Client: The target is a DUF4238 domain-containing protein from Eubacteriales, possibly just one domain of it: MNILGCPLKISATKQIYFPRLYIQHFGISPDKSVTVIRENHKDYFVYRIDVGHDLHENETRVVIRNGFTTIPTKFIRSNGLEPGKDNLFLLGIENGLKVSVKKDML
The starting binder is an antibody Fv: VH: QVQLKESGPGLVQPSQTLSLTCTVSGFTPNKYIDNWVRQATGRGLEWMGGVTSYDNAYYNSALKSRLTITRDTSKSQVFLKMHSLQSEDTATYYCARINLGFLDYVMGLSAWGQGTTVTVSS VL: DIQMTQSPASLSASLGETVTIECRASEDIRNNLAWYQQKPGKSPQLLIYNADNLDTGVPSRFSGSGSGTQYSLKINSLQSEDVASYFCQHYYELPLTFGGGTKLELK

A model of the two together, with the target as the first chain:
Amino acid sequence: MNILGCPLKISATKQIYFPRLYIQHFGISPDKSVTVIRENHKDYFVYRIDVGHDLHENETRVVIRNGFTTIPTKFIRSNGLEPGKDNLFLLGIENGLKVSVKKDML
Amino acid sequence: QVQLKESGPGLVQPSQTLSLTCTVSGFTPNKYIDNWVRQATGRGLEWMGGVTSYDNAYYNSALKSRLTITRDTSKSQVFLKMHSLQSEDTATYYCARINLGFLDYVMGLSAWGQGTTVTVSS
Amino acid sequence: DIQMTQSPASLSASLGETVTIECRASEDIRNNLAWYQQKPGKSPQLLIYNADNLDTGVPSRFSGSGSGTQYSLKINSLQSEDVASYFCQHYYELPLTFGGGTKLELK
């Protein structure tokens, strides 16, 4: 059984660090600040390139700064996560980068 | 399984442009980076450049001025063009893939083609 | 660009010996380090990824270690089929770079 998802530790300051290859895949410099769209779900996010369209109700423009982005406190608390200890899991999907509380299973 | 196969000319003249094709077959994850790597006979491996599945290209700085890497998604092909060939460009050229889509960790260049030998005549 | 320094450039060893190959990165690569084995006349093949994870089908006599800027490949109980060139390579970011390689021969 393959367990999918690259582990991303949640820092004590509630940040995650995107591996540079995932950022560079989209042509984004991992050393610069970039605004992306975060699609918000109960136990995962999807990050996608901002193409300037109106946001849906579950979407927020967020900044990835030098590969880092902050995870909302509400998301951390509602999923029982502990900053500095727990991981989220990164997976490349067709329409973006999925960051979830659980690893995907085959 | 992802399979890669390089094709192109075996012999080219100095100052000409090299054109190589990497054909990709088998299962393909949604996110990846396809790379060109070359190796002169009895020498080490030199990463030349790569192109992402989102069509972003990156290059070895020493080759960037004469190297272009592109892809055609509809044909599952990756291309290399390198201008102003010289004898030191004689090498075996490989394409190789980094998968980003399905693994716990990025695994480096997990799939390699068999290579194609290019000789630049003097 | 991140530079990879690999040593030794060549190595002779007897069957059954343990050998170690070293790799140094010019900056922290966060364990994004691969080792490749290339047998004569063949394409390179992934041996180890993420510094210490063996690829599928790789014999357990191979192991990787290290972190930060310093990494090692170890071959325990050398076998004749281990005669090859070995390369380290970072994949922390693009551009990628390889170490200079180590040619392993039997005494």
Where do they meet?

Consultant: Mainly at the target's helical stretch of Arg20, Leu21, Tyr22, Gln24, His25 and Phe26, with further contacts at Pro7, Tyr17 and around Gly92. Numbering is sequential along each chain. Antibody residues are marked heavy or light, and all others are the target's. Every structure and outcome here is a computed prediction, not a measurement.

Client: What happens with heavy Tyr54→Thr and heavy Asp104→Thr?

Consultant: Heavy Tyr54 rests against the target's His25, Phe26 and Ile49, and heavy Asp104 forms a salt bridge with Lys103. The mutant is expected to bind about as well as the start, which remains the incumbent. Heavy Thr54 hydrogen-bonds to the His25 backbone, while heavy Thr104 meets Leu4 and pairs backbones with Cys6. These gains may offset the lost ring and salt bridge.

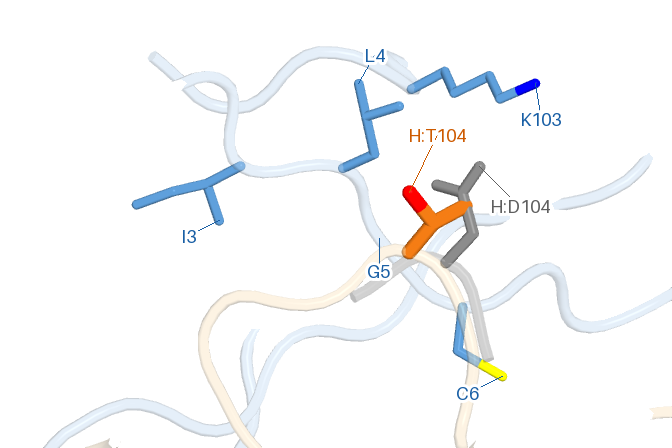
Heavy Asp104→Thr near target Leu4, Cys6 and Lys103, with the old side chain gray, the new one orange and target residues blue. Here and below, any dashes link polar atoms that lie close in one sampled model; the text follows the consensus of the predictions, so the two can differ.

Client: How about heavy Leu100→Pro with light Tyr92→Ser?

Consultant: Heavy Leu100 lies against Leu21, Tyr22 and His25, with a backbone hydrogen bond to Tyr22. Light Tyr92 hydrogen-bonds to Tyr17 and Arg20. This one is expected to be a weaker binder. The pose shifts, and neither replacement keeps a lasting contact. Proline restricts the backbone and serine has little reach, so either could be responsible.

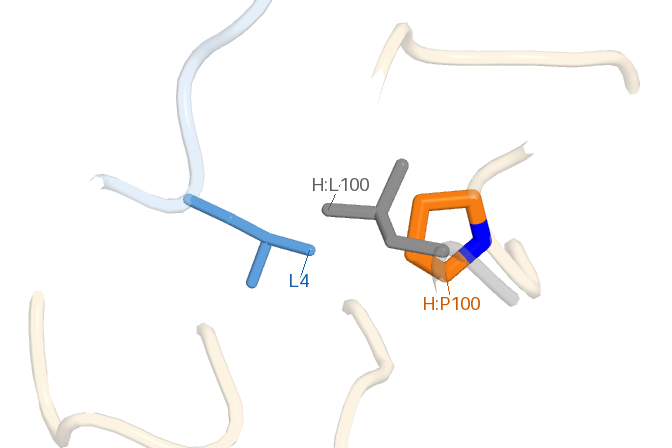
Heavy Leu100→Pro near target Leu4, with the old binder laid onto the new pose.

Client: And heavy Tyr58→Leu with light Glu93→Asp?

Consultant: Heavy Tyr58 touches Gln24 and hydrogen-bonds to its backbone; light Glu93 makes a salt bridge with Arg20. A far weaker binder is expected. No reliable pose emerges, so new contacts cannot be read. The shorter aspartate might reach Arg20 poorly, but this pair cannot separate the edits.

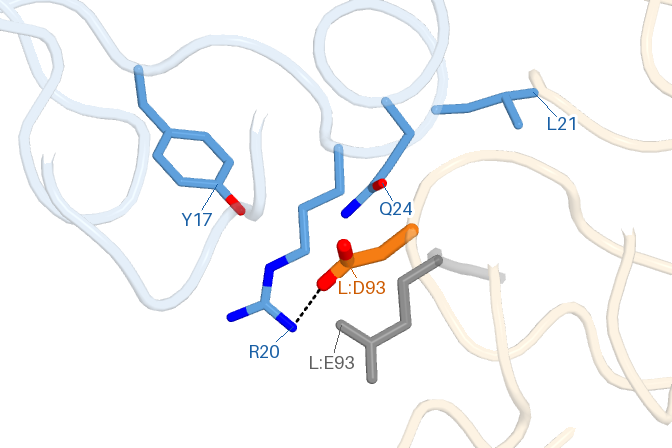
Light Glu93→Asp near target Tyr17, Arg20, Leu21 and Gln24.

Client: What about heavy Tyr54→Phe and light Leu94→Ala?

Consultant: Heavy Tyr54 covers His25, Phe26 and Ile49, while light Leu94 sits against Leu21 and Gln24. The mutant is expected to be a much weaker binder. Heavy Phe54 keeps the tyrosine's partners, but light Ala94 retains only a backbone hydrogen bond to Gln24. The missing leucine bulk is a plausible cause, though heavy Lys31 and heavy Asn56 also lose contacts.

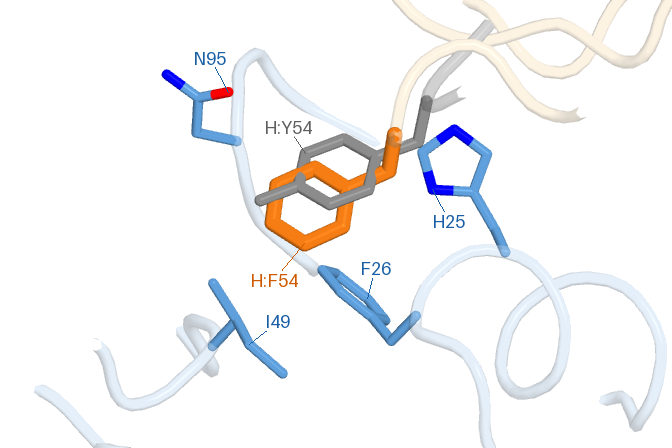
Heavy Tyr54→Phe beside target His25, Phe26 and Ile49.

Client: Suppose we make heavy Leu100→Ile and heavy Phe102→Trp?

Consultant: In CDR-H3, heavy Leu100 contacts Leu21, Tyr22 and His25, whereas heavy Phe102 only grazes Leu4 and Leu91. Predicted binding is essentially unchanged, so the incumbent stays. Heavy Ile100 still meets Tyr22 and His25, heavy Gly101 takes over the hydrogen bond to Tyr22, and heavy Trp102 reaches Met1. A similar hydrophobic side chain seems acceptable at heavy 100.

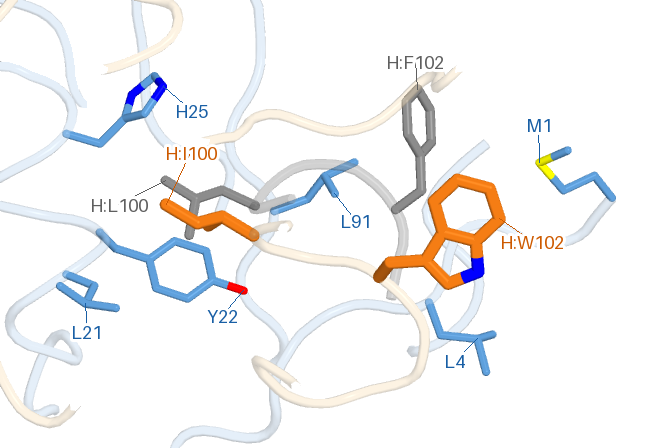
Heavy Leu100→Ile and heavy Phe102→Trp among target Met1, Leu4, Leu21, Tyr22, His25 and Leu91.

Client: How does heavy Tyr58→Gln with heavy Phe102→Tyr fare?

Consultant: Heavy Tyr58 holds Gln24 through packing and a hydrogen bond; heavy Phe102 brushes Leu4 and Leu91. The pair is expected to make a weaker binder. Heavy Gln58 finds no stable partner, heavy Tyr102 touches Ile3, and heavy Leu100 loses its hydrogen bond to Tyr22. Which change matters is unclear.

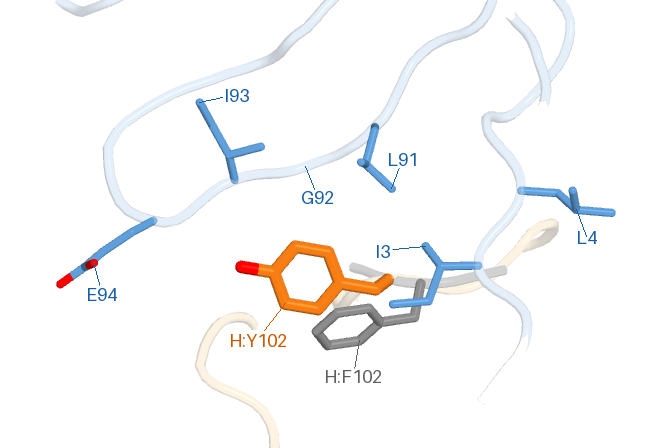
Heavy Phe102→Tyr near target Ile3, Leu4 and Leu91.

Client: And heavy Tyr54→Ser with heavy Leu103→Asn?

Consultant: Heavy Tyr54 leans on His25, Phe26 and Ile49, while heavy Leu103 skims Leu4, Gly5 and Cys6. This mutant is expected to be a stronger binder and becomes the incumbent. Heavy Ser54 hydrogen-bonds to His25, and heavy Ser53 adds a backbone bond to it. Heavy Asn103 stays peripheral. Serine may let CDR-H2 settle around the histidine, though the threonine mutant brought no net gain and removing a little-used leucine could also help.

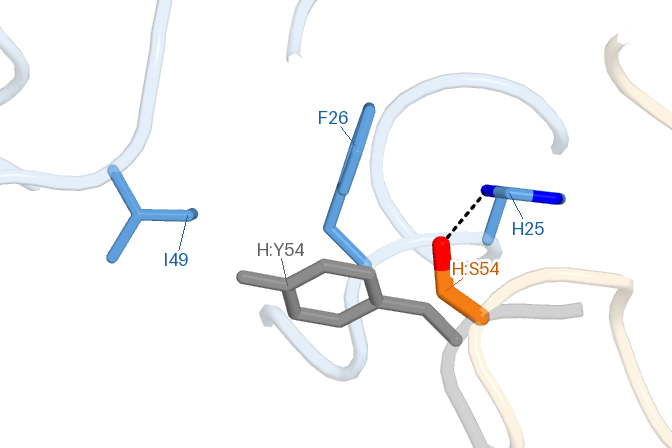
Heavy Tyr54→Ser beside target His25, Phe26 and Ile49.

Client: From there, what do heavy Tyr32→Phe and light Leu94→Val do?

Consultant: Heavy Tyr32 has only a glancing contact with His25; light Leu94 packs against Leu21 and Gln24. Expect a weaker binder than the incumbent. Heavy Phe32 remains marginal, and light Val94 keeps Gln24 but loses Leu21. Alanine lost it too, suggesting that leucine's length matters, although neither edit appears alone.

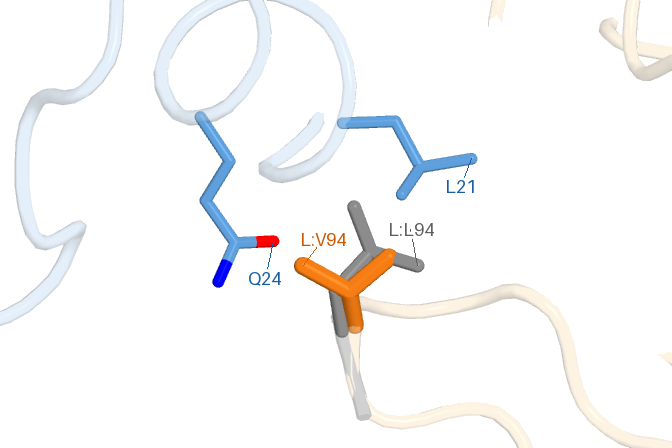
Light Leu94→Val beside target Leu21 and Gln24.

Client: What of heavy Thr52→Tyr with light Tyr92→Trp?

Consultant: Heavy Thr52 nestles against His25 and hydrogen-bonds to its backbone. Light Tyr92 packs and hydrogen-bonds with Arg20. The result is expected to be a far weaker binder. Heavy Tyr52 spreads across Leu21, Gln24 and His25, but heavy Ser53 loses its hydrogen bonds to His25. Light Trp92 touches Tyr17 and Arg20 without a hydrogen bond. The added bulk probably disturbs the close fit around the histidine.

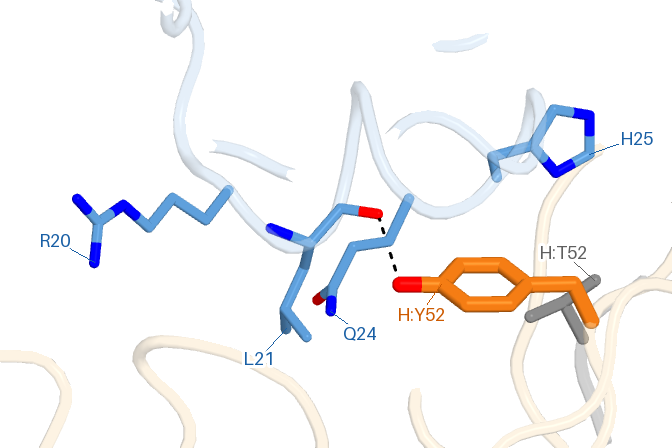
Heavy Thr52→Tyr near target Arg20, Leu21, Gln24 and His25.

Client: And heavy Asp104→Tyr with light Tyr91→Phe?

Consultant: Heavy Asp104 pairs with the target's Lys103, and light Tyr91 rests on Leu21. This mutant is expected to be a weaker binder. Heavy Tyr104 lies on Gly5 and Cys6 with no salt bridge, while light Phe91 scarcely meets Leu21. Threonine at heavy 104 also gave up the bridge, without a net cost, so the ring's bulk or the light edit may be the trouble.

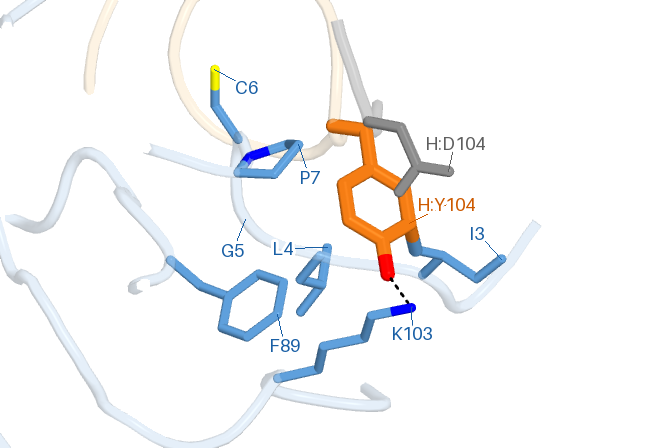
Heavy Asp104→Tyr near target Gly5, Cys6, Pro7 and Lys103.

Client: How about heavy Asn30→Phe and heavy Phe102→Gly?

Consultant: Both touch the target only faintly in the incumbent, heavy Asn30 at Gly92 and Ile93, heavy Phe102 at Ile3 and Leu4. A stronger binder is expected, and this becomes the new incumbent. Heavy Phe30 and heavy Pro29 now pack against Ile3, and heavy Lys31 against Ile93, though some hydrogen bonds disappear. Heavy Gly102 hardly touches Leu4. CDR-H1 may benefit from covering hydrophobic surface, perhaps with room freed by the glycine.

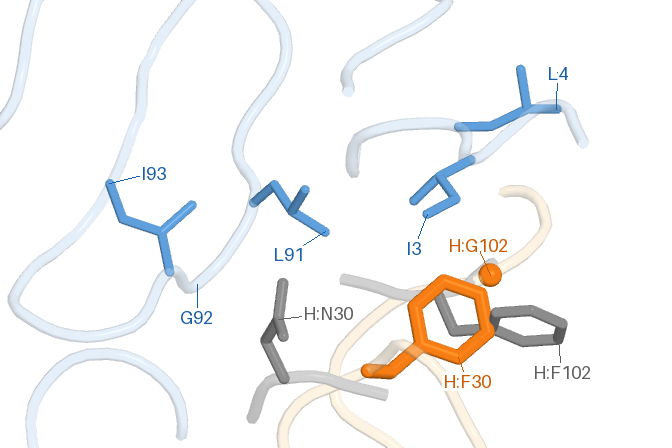
Heavy Asn30→Phe and heavy Phe102→Gly near target Ile3, Leu4, Gly92 and Ile93.

Client: What happens with heavy Lys31→Met and heavy Asp104→Ser?

Consultant: Heavy Lys31 lies against His25, Gly92 and Ile93. Heavy Asp104 by now only brushes Cys6, Pro7 and Lys103. The mutant is expected to be a stronger binder and takes over as incumbent. Heavy Met31 fits among Tyr22, His25, Phe26, Gly92 and Leu97, and heavy Phe30 moves from Ile3 to Ile93 and Glu94. Heavy Ser104 meets Leu4 and pairs backbones with Cys6, as threonine did. Uncharged methionine likely suits that largely hydrophobic pocket better than lysine, though either edit may contribute.

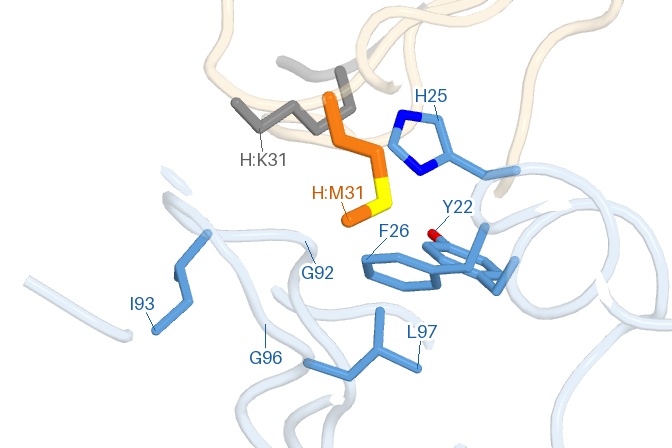
Heavy Lys31→Met among target Tyr22, His25, Phe26, Gly92 and Leu97.

Client: And heavy Phe27→Arg with light Tyr91→Ser?

Consultant: Heavy Phe27 touches Met1, and light Tyr91 touches Leu21. Binding is expected to stay about level, so neither edit is kept. Both contacts fade, but heavy Met107 moves against Leu21 and Tyr22, possibly compensating. Neither ring looks essential.

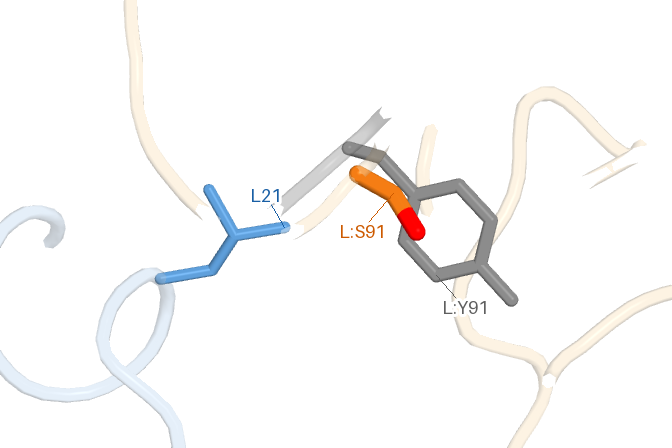
Light Tyr91→Ser beside target Leu21.

Client: What about heavy Tyr32→Glu and heavy Ser104→Asn?

Consultant: Heavy Tyr32 grazes His25; heavy Ser104 has its Leu4 contact and backbone bond with Cys6. Together they are expected to give a weaker binder. Heavy Asn104 trades those contacts for a hydrogen bond to Lys103, possibly a poor exchange. Heavy Glu32 still only grazes His25, so contacts do not explain any effect there.

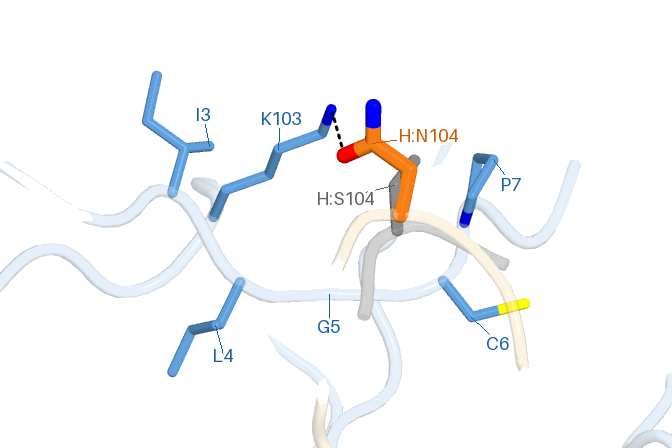
Heavy Ser104→Asn near target Leu4, Cys6 and Lys103.

Client: And heavy Tyr58→Leu with light Tyr92→Phe?

Consultant: Heavy Tyr58 packs and hydrogen-bonds at Gln24, and light Tyr92 lies against Arg20. The mutant is expected to bind much like the incumbent, which stays. Heavy Leu58 has no persistent contact, while light Phe92 keeps Arg20. Heavy Tyr58 thus looks dispensable here. That points to light Glu93→Asp in the earlier steep drop, although the surrounding sequence has since changed.

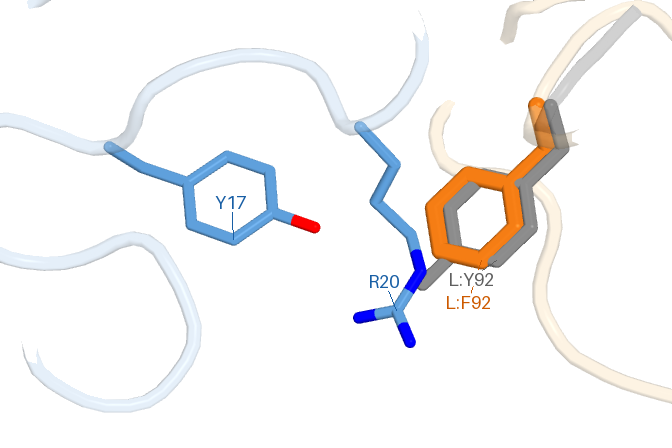
Light Tyr92→Phe near target Tyr17 and Arg20.

Client: Which design is best overall?

Consultant: The one carrying heavy Asn30→Phe, Lys31→Met, Tyr54→Ser, Phe102→Gly, Leu103→Asn and Asp104→Ser, with the light chain unchanged. It has a confidently predicted interface and is expected to be a far stronger binder than the start: VH: QVQLKESGPGLVQPSQTLSLTCTVSGFTPFMYIDNWVRQATGRGLEWMGGVTSSDNAYYNSALKSRLTITRDTSKSQVFLKMHSLQSEDTATYYCARINLGGNSYVMGLSAWGQGTTVTVSS VL: DIQMTQSPASLSASLGETVTIECRASEDIRNNLAWYQQKPGKSPQLLIYNADNLDTGVPSRFSGSGSGTQYSLKINSLQSEDVASYFCQHYYELPLTFGGGTKLELK

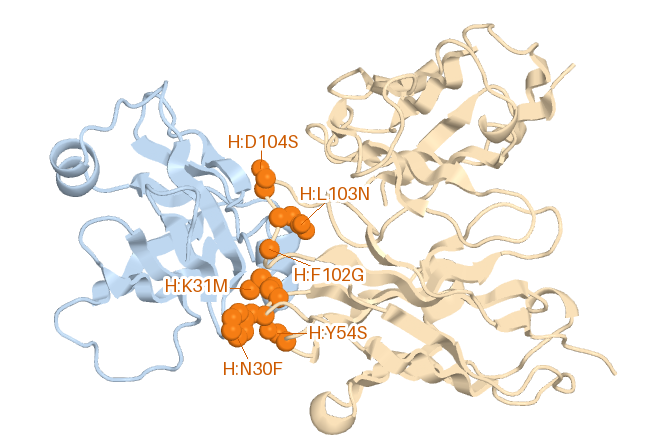
The whole final complex, with the target pale blue, the binder pale orange and side chains that differ from the start as orange spheres.

Client: So what does this target want from a binder?

Consultant: The edits come in pairs, so individual preferences are inferences. The predictions favor small polar residues at heavy 52 to 54, hydrogen-bonding to the target's His25. They favor hydrophobic cover nearby: methionine at heavy 31 against Tyr22, Phe26 and Leu97, phenylalanine at heavy 30 against Ile93, and leucine or isoleucine at heavy 100 against the helix. Further along CDR-H3, they favor glycine at heavy 102, asparagine at heavy 103 and serine at heavy 104, whose backbone pairs with Cys6.

On the light chain, they favor leucine at 94 reaching Leu21, glutamate at 93 pairing with Arg20, and tyrosine or phenylalanine at 92. Heavy 27, heavy 58 and light 91 can tolerate some change. The predictions argue against large rings at heavy 52 or 104, proline at heavy 100, replacing heavy Tyr32, and shortening light 93 or 94.